# Side-chain swaps in an antibody Fv against HypC

The target is the hydrogenase maturation protein HypC from Actinomycetes.

Target sequence: MCLGELAEVVEAPDGHTALVLARGRTTRVSLLTLDGAVAPGDWLLCHSGFALRRISPQEAHDAAALRATAPDTTPADVTTREEGP

Starting Fv, numbered sequentially along each chain: VH: EVQLVESGGGLVQPGGSLRLSCAASGFDISNFQIHWVRQAPGKGLEWVASIDLDLSSISYADSVKGRFTISADTSKNTAYLQMNSLRAEDTAVYYCARNDESDDPWYIDRLMAYWGQGTLVTVSS VL: DIQMTQSPSSLSASVGDRVTITCRASQSIQNLLAWYQQKPGKAPKLLIYSADTLQSGVPSRFSGSRSGTDFTLTISSLQPEDFATYYCQQDKTTPFTFGQGTKVEIK

Structure prediction before any mutation:
Amino acid sequence: MCLGELAEVVEAPDGHTALVLARGRTTRVSLLTLDGAVAPGDWLLCHSGFALRRISPQEAHDAAALRATAPDTTPADVTTREEGP
Amino acid sequence: EVQLVESGGGLVQPGGSLRLSCAASGFDISNFQIHWVRQAPGKGLEWVASIDLDLSSISYADSVKGRFTISADTSKNTAYLQMNSLRAEDTAVYYCARNDESDDPWYIDRLMAYWGQGTLVTVSS
Amino acid sequence: DIQMTQSPSSLSASVGDRVTITCRASQSIQNLLAWYQQKPGKAPKLLIYSADTLQSGVPSRFSGSRSGTDFTLTISSLQPEDFATYYCQQDKTTPFTFGQGTKVEIK
């Protein structure tokens, strides 16, 4: 199962599309499955070009910290796997 | 070859209007972002406005909002900057610029990779 | 708005010198920082994007680096054609803001 990616909104030109930034990369995501408007500085959980839900900056920070400390005896999600260059 | 050619600059009185053109060749403007950047004589660079027809995104610097309008005519492959209510501080060389192509269609690169040579606008009594 | 504070405003250097120009963002822009070179009477030319990636055709004596919100352009061995004004610019979000520029002059 692919997990979503945490991304910061950098532009929201309409209620349908946002530009989001994750790990130095900007991409377009659909807001179709998300209730309400987004604004620059908001954080989203995104998957396959869709914004799935809003994440607070604190929640995004906390999730990244938890994944960095995941125990060896539990399955790690894909976002904690070391990607090669 | 990617080229951008600005035109429409000139001398205008305060309160006047001008329309600048950015004629593009070697690419289809509907697939890219077009930016206007200005430079007052002896001064630095200031972003003015951007248009992305694919994203339906238009944005302006606060210093020009409500006075300038960016637009495009895809049939002429040309972007425009309509400048109204001109002021002395609008005196500058106006450049248009285009973003770079991304190697991955999921990325949107918004850096200003290609520039025209500029057109001078002088606002003086 | 994200302010870009560039230093120094000008510097004098000799051919062969190592030159360092810095730029600070007022808030996080991750690596979304570009460097431009501009010679008198000419349009700016993109040198570096994404903080440290050289644009195609740019000589390898140019390099960029990032530490948090601090960014550096380095010219490892200054050449006669490198005397110009250099600008940083954040391209994270509008308004896309430039540093005030650094004029590099021959000593």

All structures and binding effects here are computed, not measured, and experiments could show something different.

## 1. VH Q33Y/I108V

VH Q33, in CDR-H1, has no lasting target contact. VH I108, in CDR-H3, pairs its backbone with target T26 and rests against target R28. The way I see it, the pair is a predicted gain for binding, and this mutant becomes the reference.

VH Y33 hydrogen-bonds to target E11 and covers L19, while VH V108 keeps the old contacts and also reaches target L19. The pose shifts: VH W106 trades its bond to target T27 for backbone pairing and packing with R28, and VL T93 loses its bond to target V10. Better burial of target L19 may explain the gain, and both swaps contribute to that burial.

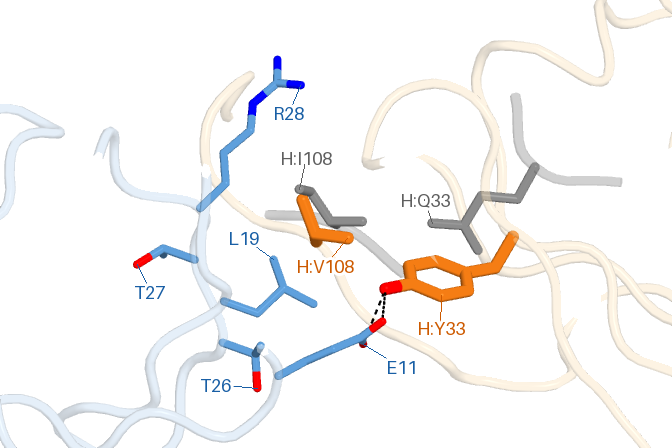
VH Q33Y/I108V near target E11, L19, T26 and R28, with old side chains gray, new ones orange and target residues blue. Each close-up shows one of several predicted models, with close polar atoms joined by dashes; the discussion ignores those that don't recur across predictions.

## 2. VH W106N and VL N31Q

VH W106 meets target R28 through both backbone and side chain, and VL N31, in CDR-L1, touches target G24. Per the model, these swaps probably leave recognition of the target intact. The reference stays.

VH N106 keeps the backbone bond without the packing, and VL Q31 only grazes target R23 and G24. The large indole seems dispensable here.

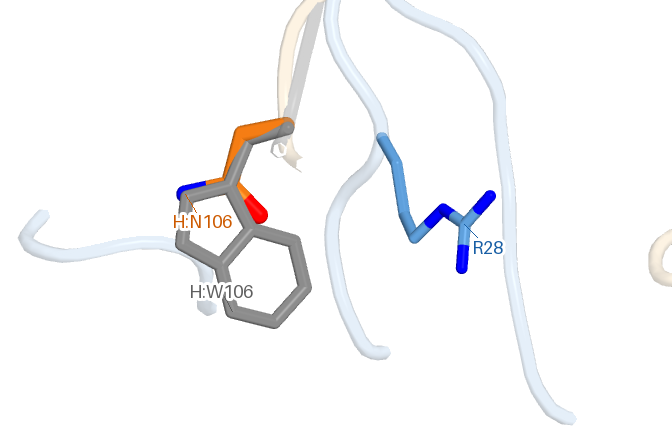
VH W106N beside target R28, with the old binder laid onto the new pose.

## 3. VH L55M/Y107I and VL K92N

VH L55, in CDR-H2, lies against target T17 and L19, and VH Y107 against target R25. VL K92, in CDR-L3, forms a salt bridge with target E8 and touches V10 and L21. Together, the swaps make predicted binding much weaker.

The mutant has no reliable placement on the target. Asparagine cannot replace the lysine's charge, a plausible cost, but the other swaps may matter too.

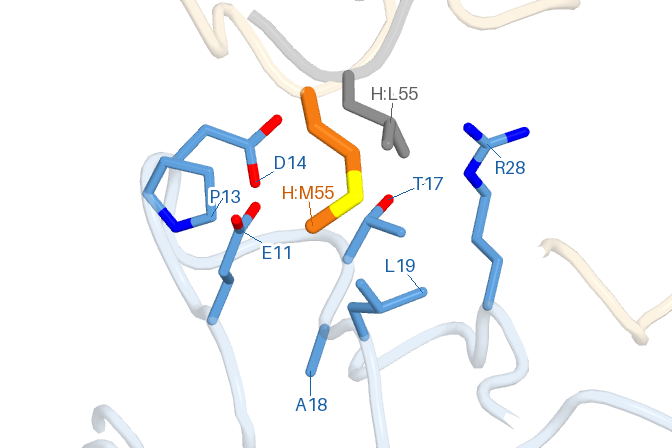
VH L55M among target P13, T17, L19 and R28.

## 4. VH Y33E/R110H

VH Y33 hydrogen-bonds to target E11, VH R110 forms a salt bridge with it, and both touch target L19. I read this mutant as a large predicted loss for binding.

No dependable pose emerges. Glutamate would bring a negative charge toward target E11 just as a shorter, mostly neutral histidine replaces its positive partner, so repulsion is a likely factor.

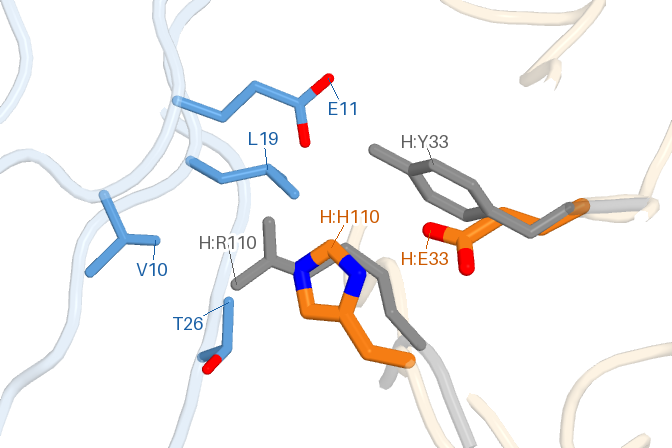
VH Y33E/R110H laid onto the earlier pose, near target E11 and L19.

## 5. VH W106S and VL Q30L

VH W106 contacts target R28, and VL Q30 sits against target L21. Per the model, this combination probably impairs recognition severely.

The binding mode is uncertain, so contacts offer no explanation. Asparagine was tolerated at VH 106, which argues against blaming the missing indole alone.

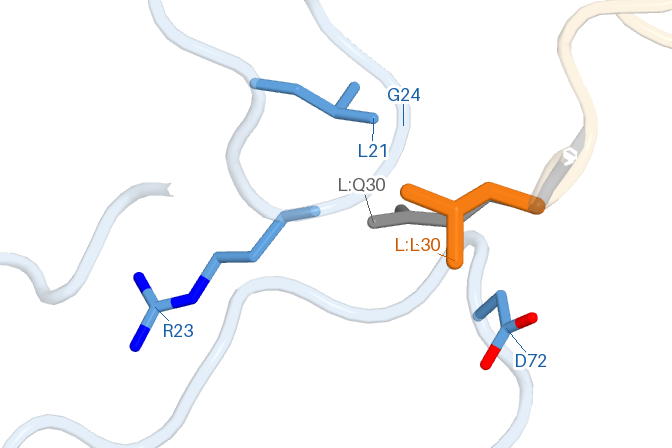
VL Q30L laid onto the earlier pose, near target L21, R23 and G24.

## 6. VH L55V/R110M

VH L55 touches target T17 and L19, while VH R110 pairs with target E11 and shares L19. These swaps make computed binding far weaker.

The model cannot settle on a pose. Methionine keeps much of arginine's length but none of its charge, again suggesting that target E11 needs a positive partner, though valine's shorter reach could also hurt.

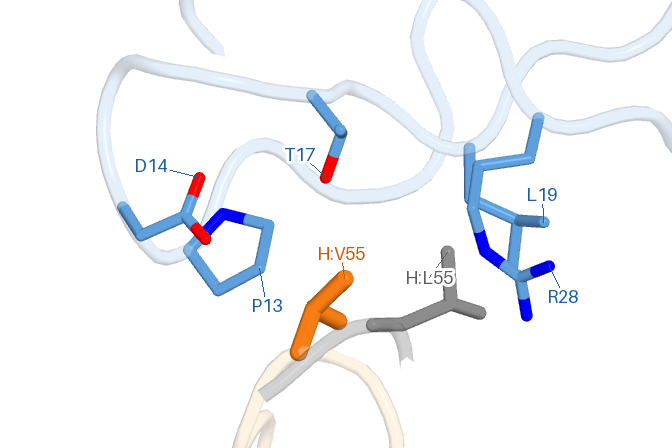
VH L55V near target T17, L19 and R28.

## 7. VH W106L and VL Q30S

The reference still has VH W106 against target R28 and VL Q30 against target L21. As I see it, this pair is a predicted gain for binding, and both swaps are carried forward.

VH L106 retains the backbone bond to target R28 and nestles against T27 and G49. VL S30 merely brushes target L21 and G24. Leucine may fit this spot better than tryptophan, although the serine's share is unknown.

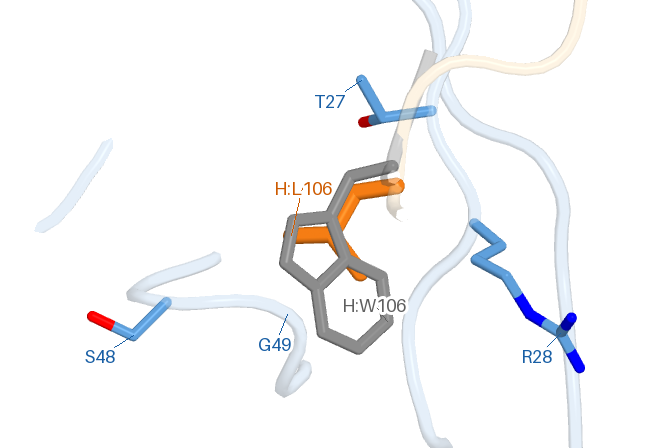
VH W106L among target T27, R28, S48 and G49.

## 8. VH S57Y/R110Y and VL K92Y

VH S57 hydrogen-bonds to target E11 and touches P13. VH R110 and VL K92 form salt bridges with target E11 and E8, respectively. Per the model, the tyrosines probably do serious damage to recognition.

No credible pose remains. Both glutamates lose their positive partners, and the rings may also crowd the interface.

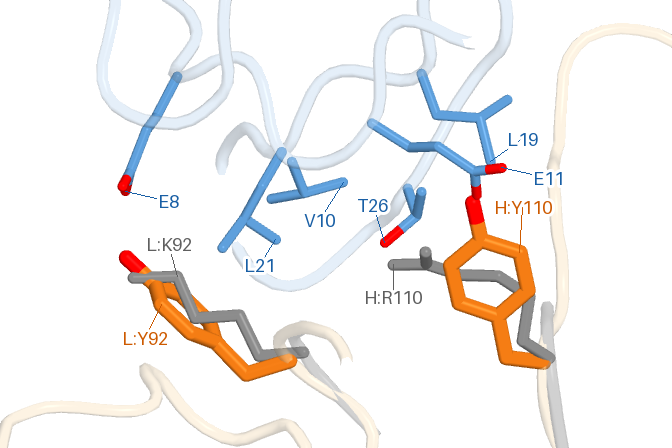
VH R110Y and VL K92Y laid onto the earlier pose, near target E8, E11, L19 and L21.

## 9. VH S57D/Y107N

VH S57 contacts target E11 and P13, and VH Y107 lies along target R25. The swaps make predicted binding much weaker.

The complex is too uncertain to read. Aspartate would probably repel target E11, and asparagine offers target R25 much less surface than a ring does.

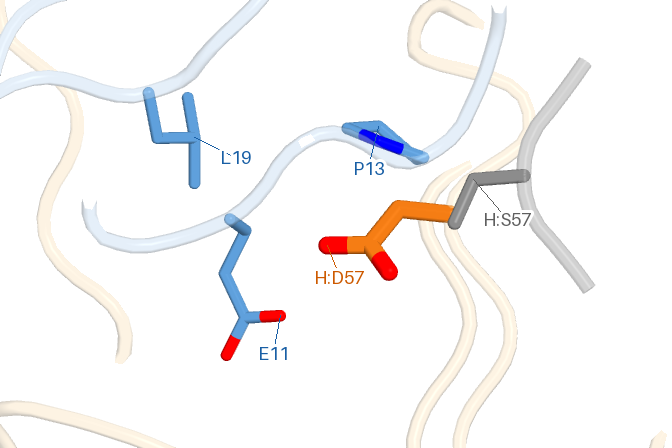
VH S57D near target E11, P13 and L19.

## 10. VH L55G/Y107F and VL N31Q

VH L55 touches target L19, VH Y107 target R25, and VL N31 target G24. The way I see it, this set is a large loss for modelled binding.

VH F107 and VL Q31 keep their neighbours, but VH G55 leaves target L19 and only skims P13, D14 and R28. The salt bridge to target R28 passes from VH D54 to D52, and VH D104 loses its bridge to target R25. The missing leucine side chain is a plausible cause, though not an isolated one.

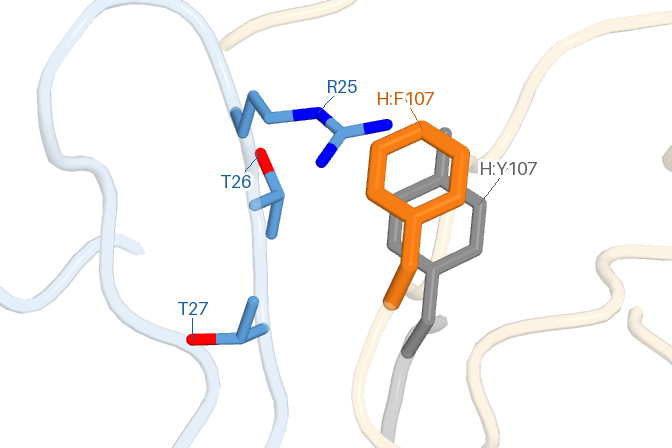
VH Y107F beside target R25, T26 and T27.

## 11. VH Y33H/L106Y

VH Y33 contacts target E11 and L19. VH L106 touches target T27 and G49 and pairs its backbone with R28. Per the model, recognition probably suffers badly with these swaps.

There is no trustworthy pose. Histidine may be too short to reproduce the tyrosine's bond to target E11. Bulk alone is a poor explanation at VH 106, where tryptophan was accommodated.

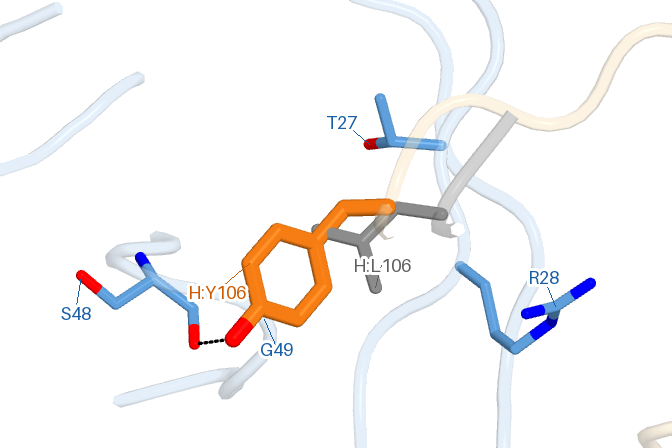
VH L106Y near target T27, R28, S48 and G49.

## 12. VH S56Y and VL L32F

VH S56 lightly contacts target P13 and D14, and VL L32 rests on target L21. These swaps make expected binding far weaker.

The mutant finds no convincing placement. Both side chains grow into rigid rings, so crowding at either site is possible.

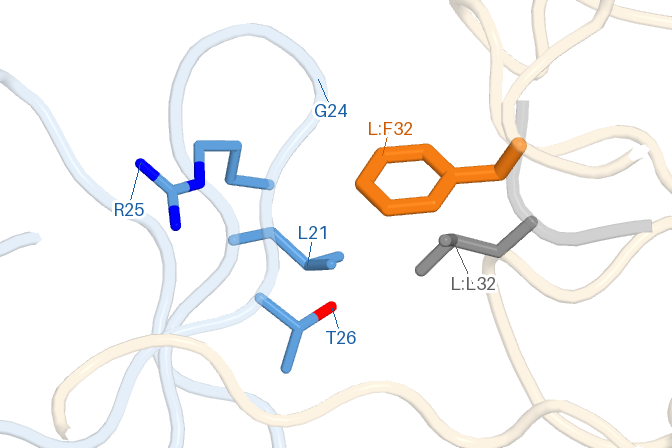
VL L32F near target L21, G24, R25 and T26.

## 13. VH Y107F and VL S30R

VH Y107 lies against target R25, while VL S30 just reaches target L21 and G24. To my eye, the pair is a predicted loss for binding.

VL R30 adds a salt bridge with target E8 and contacts L21, and VH F107 stays on target R25. However, VL N31 leaves target G24, and VH D104 loses its bridge to target R25. Both mutants with VH Y107F fare worse, hinting that the hydroxyl matters, but neither tests it alone.

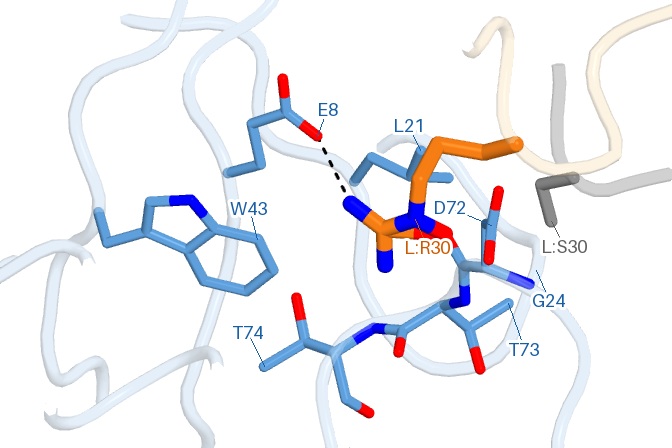
VL S30R near target E8, L21 and G24.

## 14. VH I29V/D100L and VL T93I

VH I29 and D100 make no persistent target contact, and VL T93 grazes target V10. Per the model, these swaps probably enhance recognition, and the mutant becomes the reference.

The new side chains are no more engaged than the old. VH L106 even loses touch with target T27, and the bridge from VH D104 to target R25 disappears, so that bridge looks dispensable. The contacts do not explain the gain, which might come from loop shape.

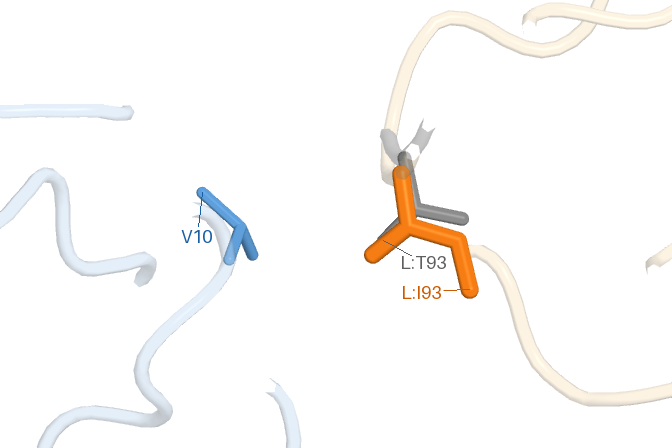
VL T93I beside target V10.

## 15. VH Y33W and VL N31D

VH Y33 bonds to target E11 and covers L19, and VL N31 touches target G24. The swaps make predicted binding much weaker.

In a shifted pose, VH W33 keeps target L19 but loses the E11 bond. VL D31 makes no lasting contact, and VH L106 leaves target G49. A ring alone may not replace tyrosine, although the new VL charge could also be responsible.

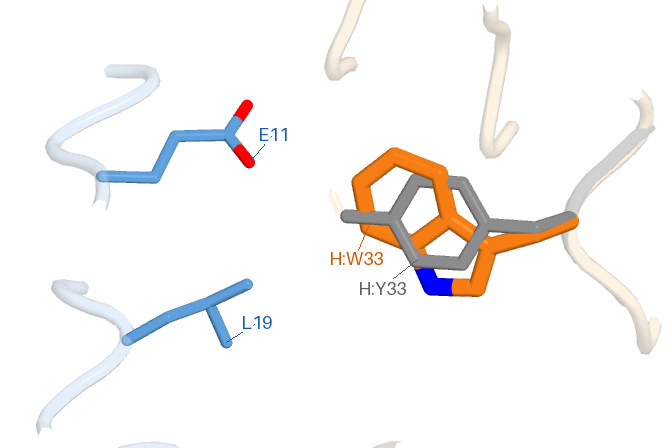
VH Y33W near target E11 and L19, with the old binder laid onto the new pose.

## 16. VH L55F/S56G

VH L55 touches target L19, and VH S56 brushes target P13 and D14. The way I see it, this pair is a non-event for predicted binding, and the reference stays.

VH F55 spreads across target E11, P13, T17, A18, L19 and R28, while VH G56 skims target P13. As the pose shifts, VH D52 replaces D54 at target R28, and VH V108 gains a backbone bond to target T26. But VH Y33 leaves target L19, and VH L106 leaves target G49. Gains and losses appear to cancel.

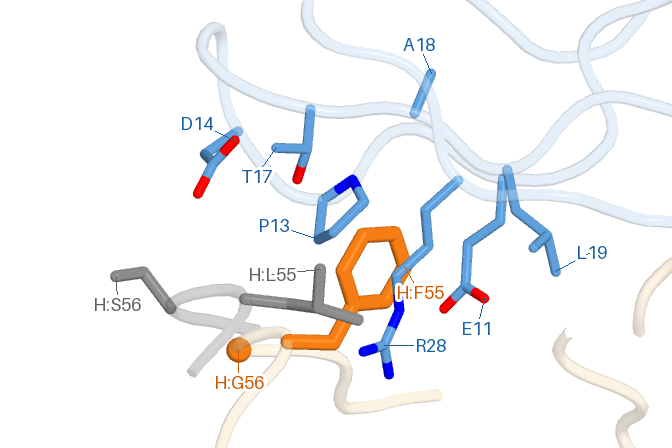
VH L55F/S56G near target E11, P13, T17, L19 and R28.

## 17. VH L55R/S57P

VH L55 rests on target L19, and VH S57 bonds to target E11 and touches P13. Per the model, these swaps probably impair recognition.

VH R55 presses against the like-charged target R28, and VH P57 keeps target P13 without the E11 bond. The pose shifts, with VH D52 and D103 replacing D54 at target R28. VH Y33 also turns to target R28, abandoning E11 and L19. Repulsion and the lost bonds to target E11 likely outweigh the new pairings.

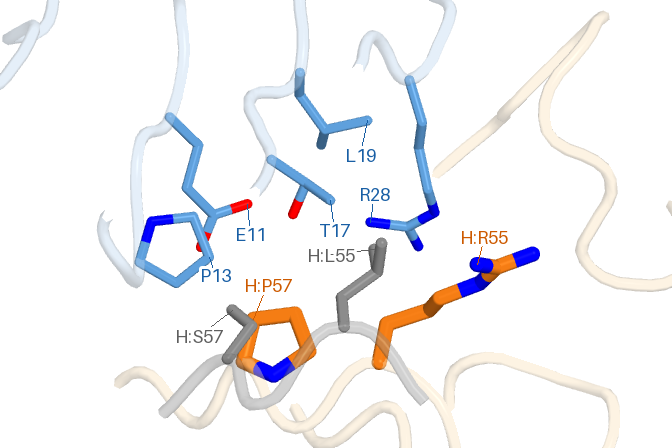
VH L55R/S57P near target E11, P13, L19 and R28.

## What HypC wants from a binder

The best design is mutant 14, carrying VH I29V/Q33Y/D100L/W106L/I108V and VL Q30S/T93I. It is predicted to bind far better than the start, with moderate confidence in the interface.

Final sequences: VH: EVQLVESGGGLVQPGGSLRLSCAASGFDVSNFYIHWVRQAPGKGLEWVASIDLDLSSISYADSVKGRFTISADTSKNTAYLQMNSLRAEDTAVYYCARNLESDDPLYVDRLMAYWGQGTLVTVSS VL: DIQMTQSPSSLSASVGDRVTITCRASQSISNLLAWYQQKPGKAPKLLIYSADTLQSGVPSRFSGSRSGTDFTLTISSLQPEDFATYYCQQDKITPFTFGQGTKVEIK

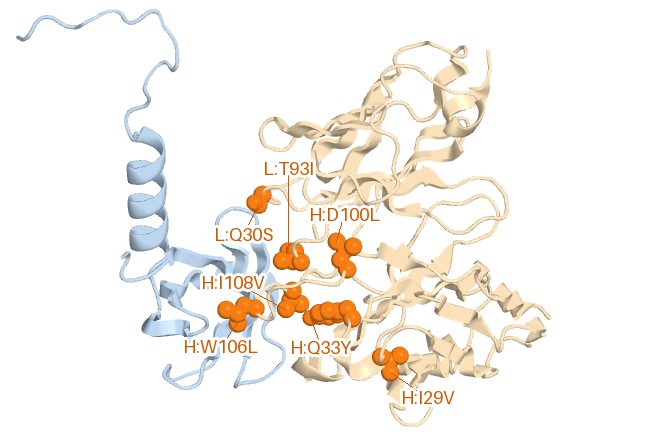
The final complex, with the target pale blue, the binder pale orange and side chains that differ from the start as orange spheres.

Since swaps were always combined, preferences at single positions are inferences. The predictions favor long, positive side chains at VH R110 and VL K92, facing target E11 and E8. Hydroxyls from VH Y33 and S57 further support target E11, and an acid, VH D54, pairs with target R28.

They also favor hydrophobic cover on the target's strands: VH Y33, L55 and V108 around target L19, and VL L32 with the stem of K92 on target L21. In CDR-H3, VH L106 and V108 pair their backbones with target R28 and T26, and both do well as medium-sized aliphatic residues. Tyrosine suits VH 107, where it touches target R25 and T27 and hydrogen-bonds to R25.

The predictions disfavor acids near target E11, a positive charge beside target R28, removal of the charge at VH 110 or VL 92, and glycine at VH 55. An extra salt bridge or a broader ring brings no predicted benefit in mutants that give up existing contacts.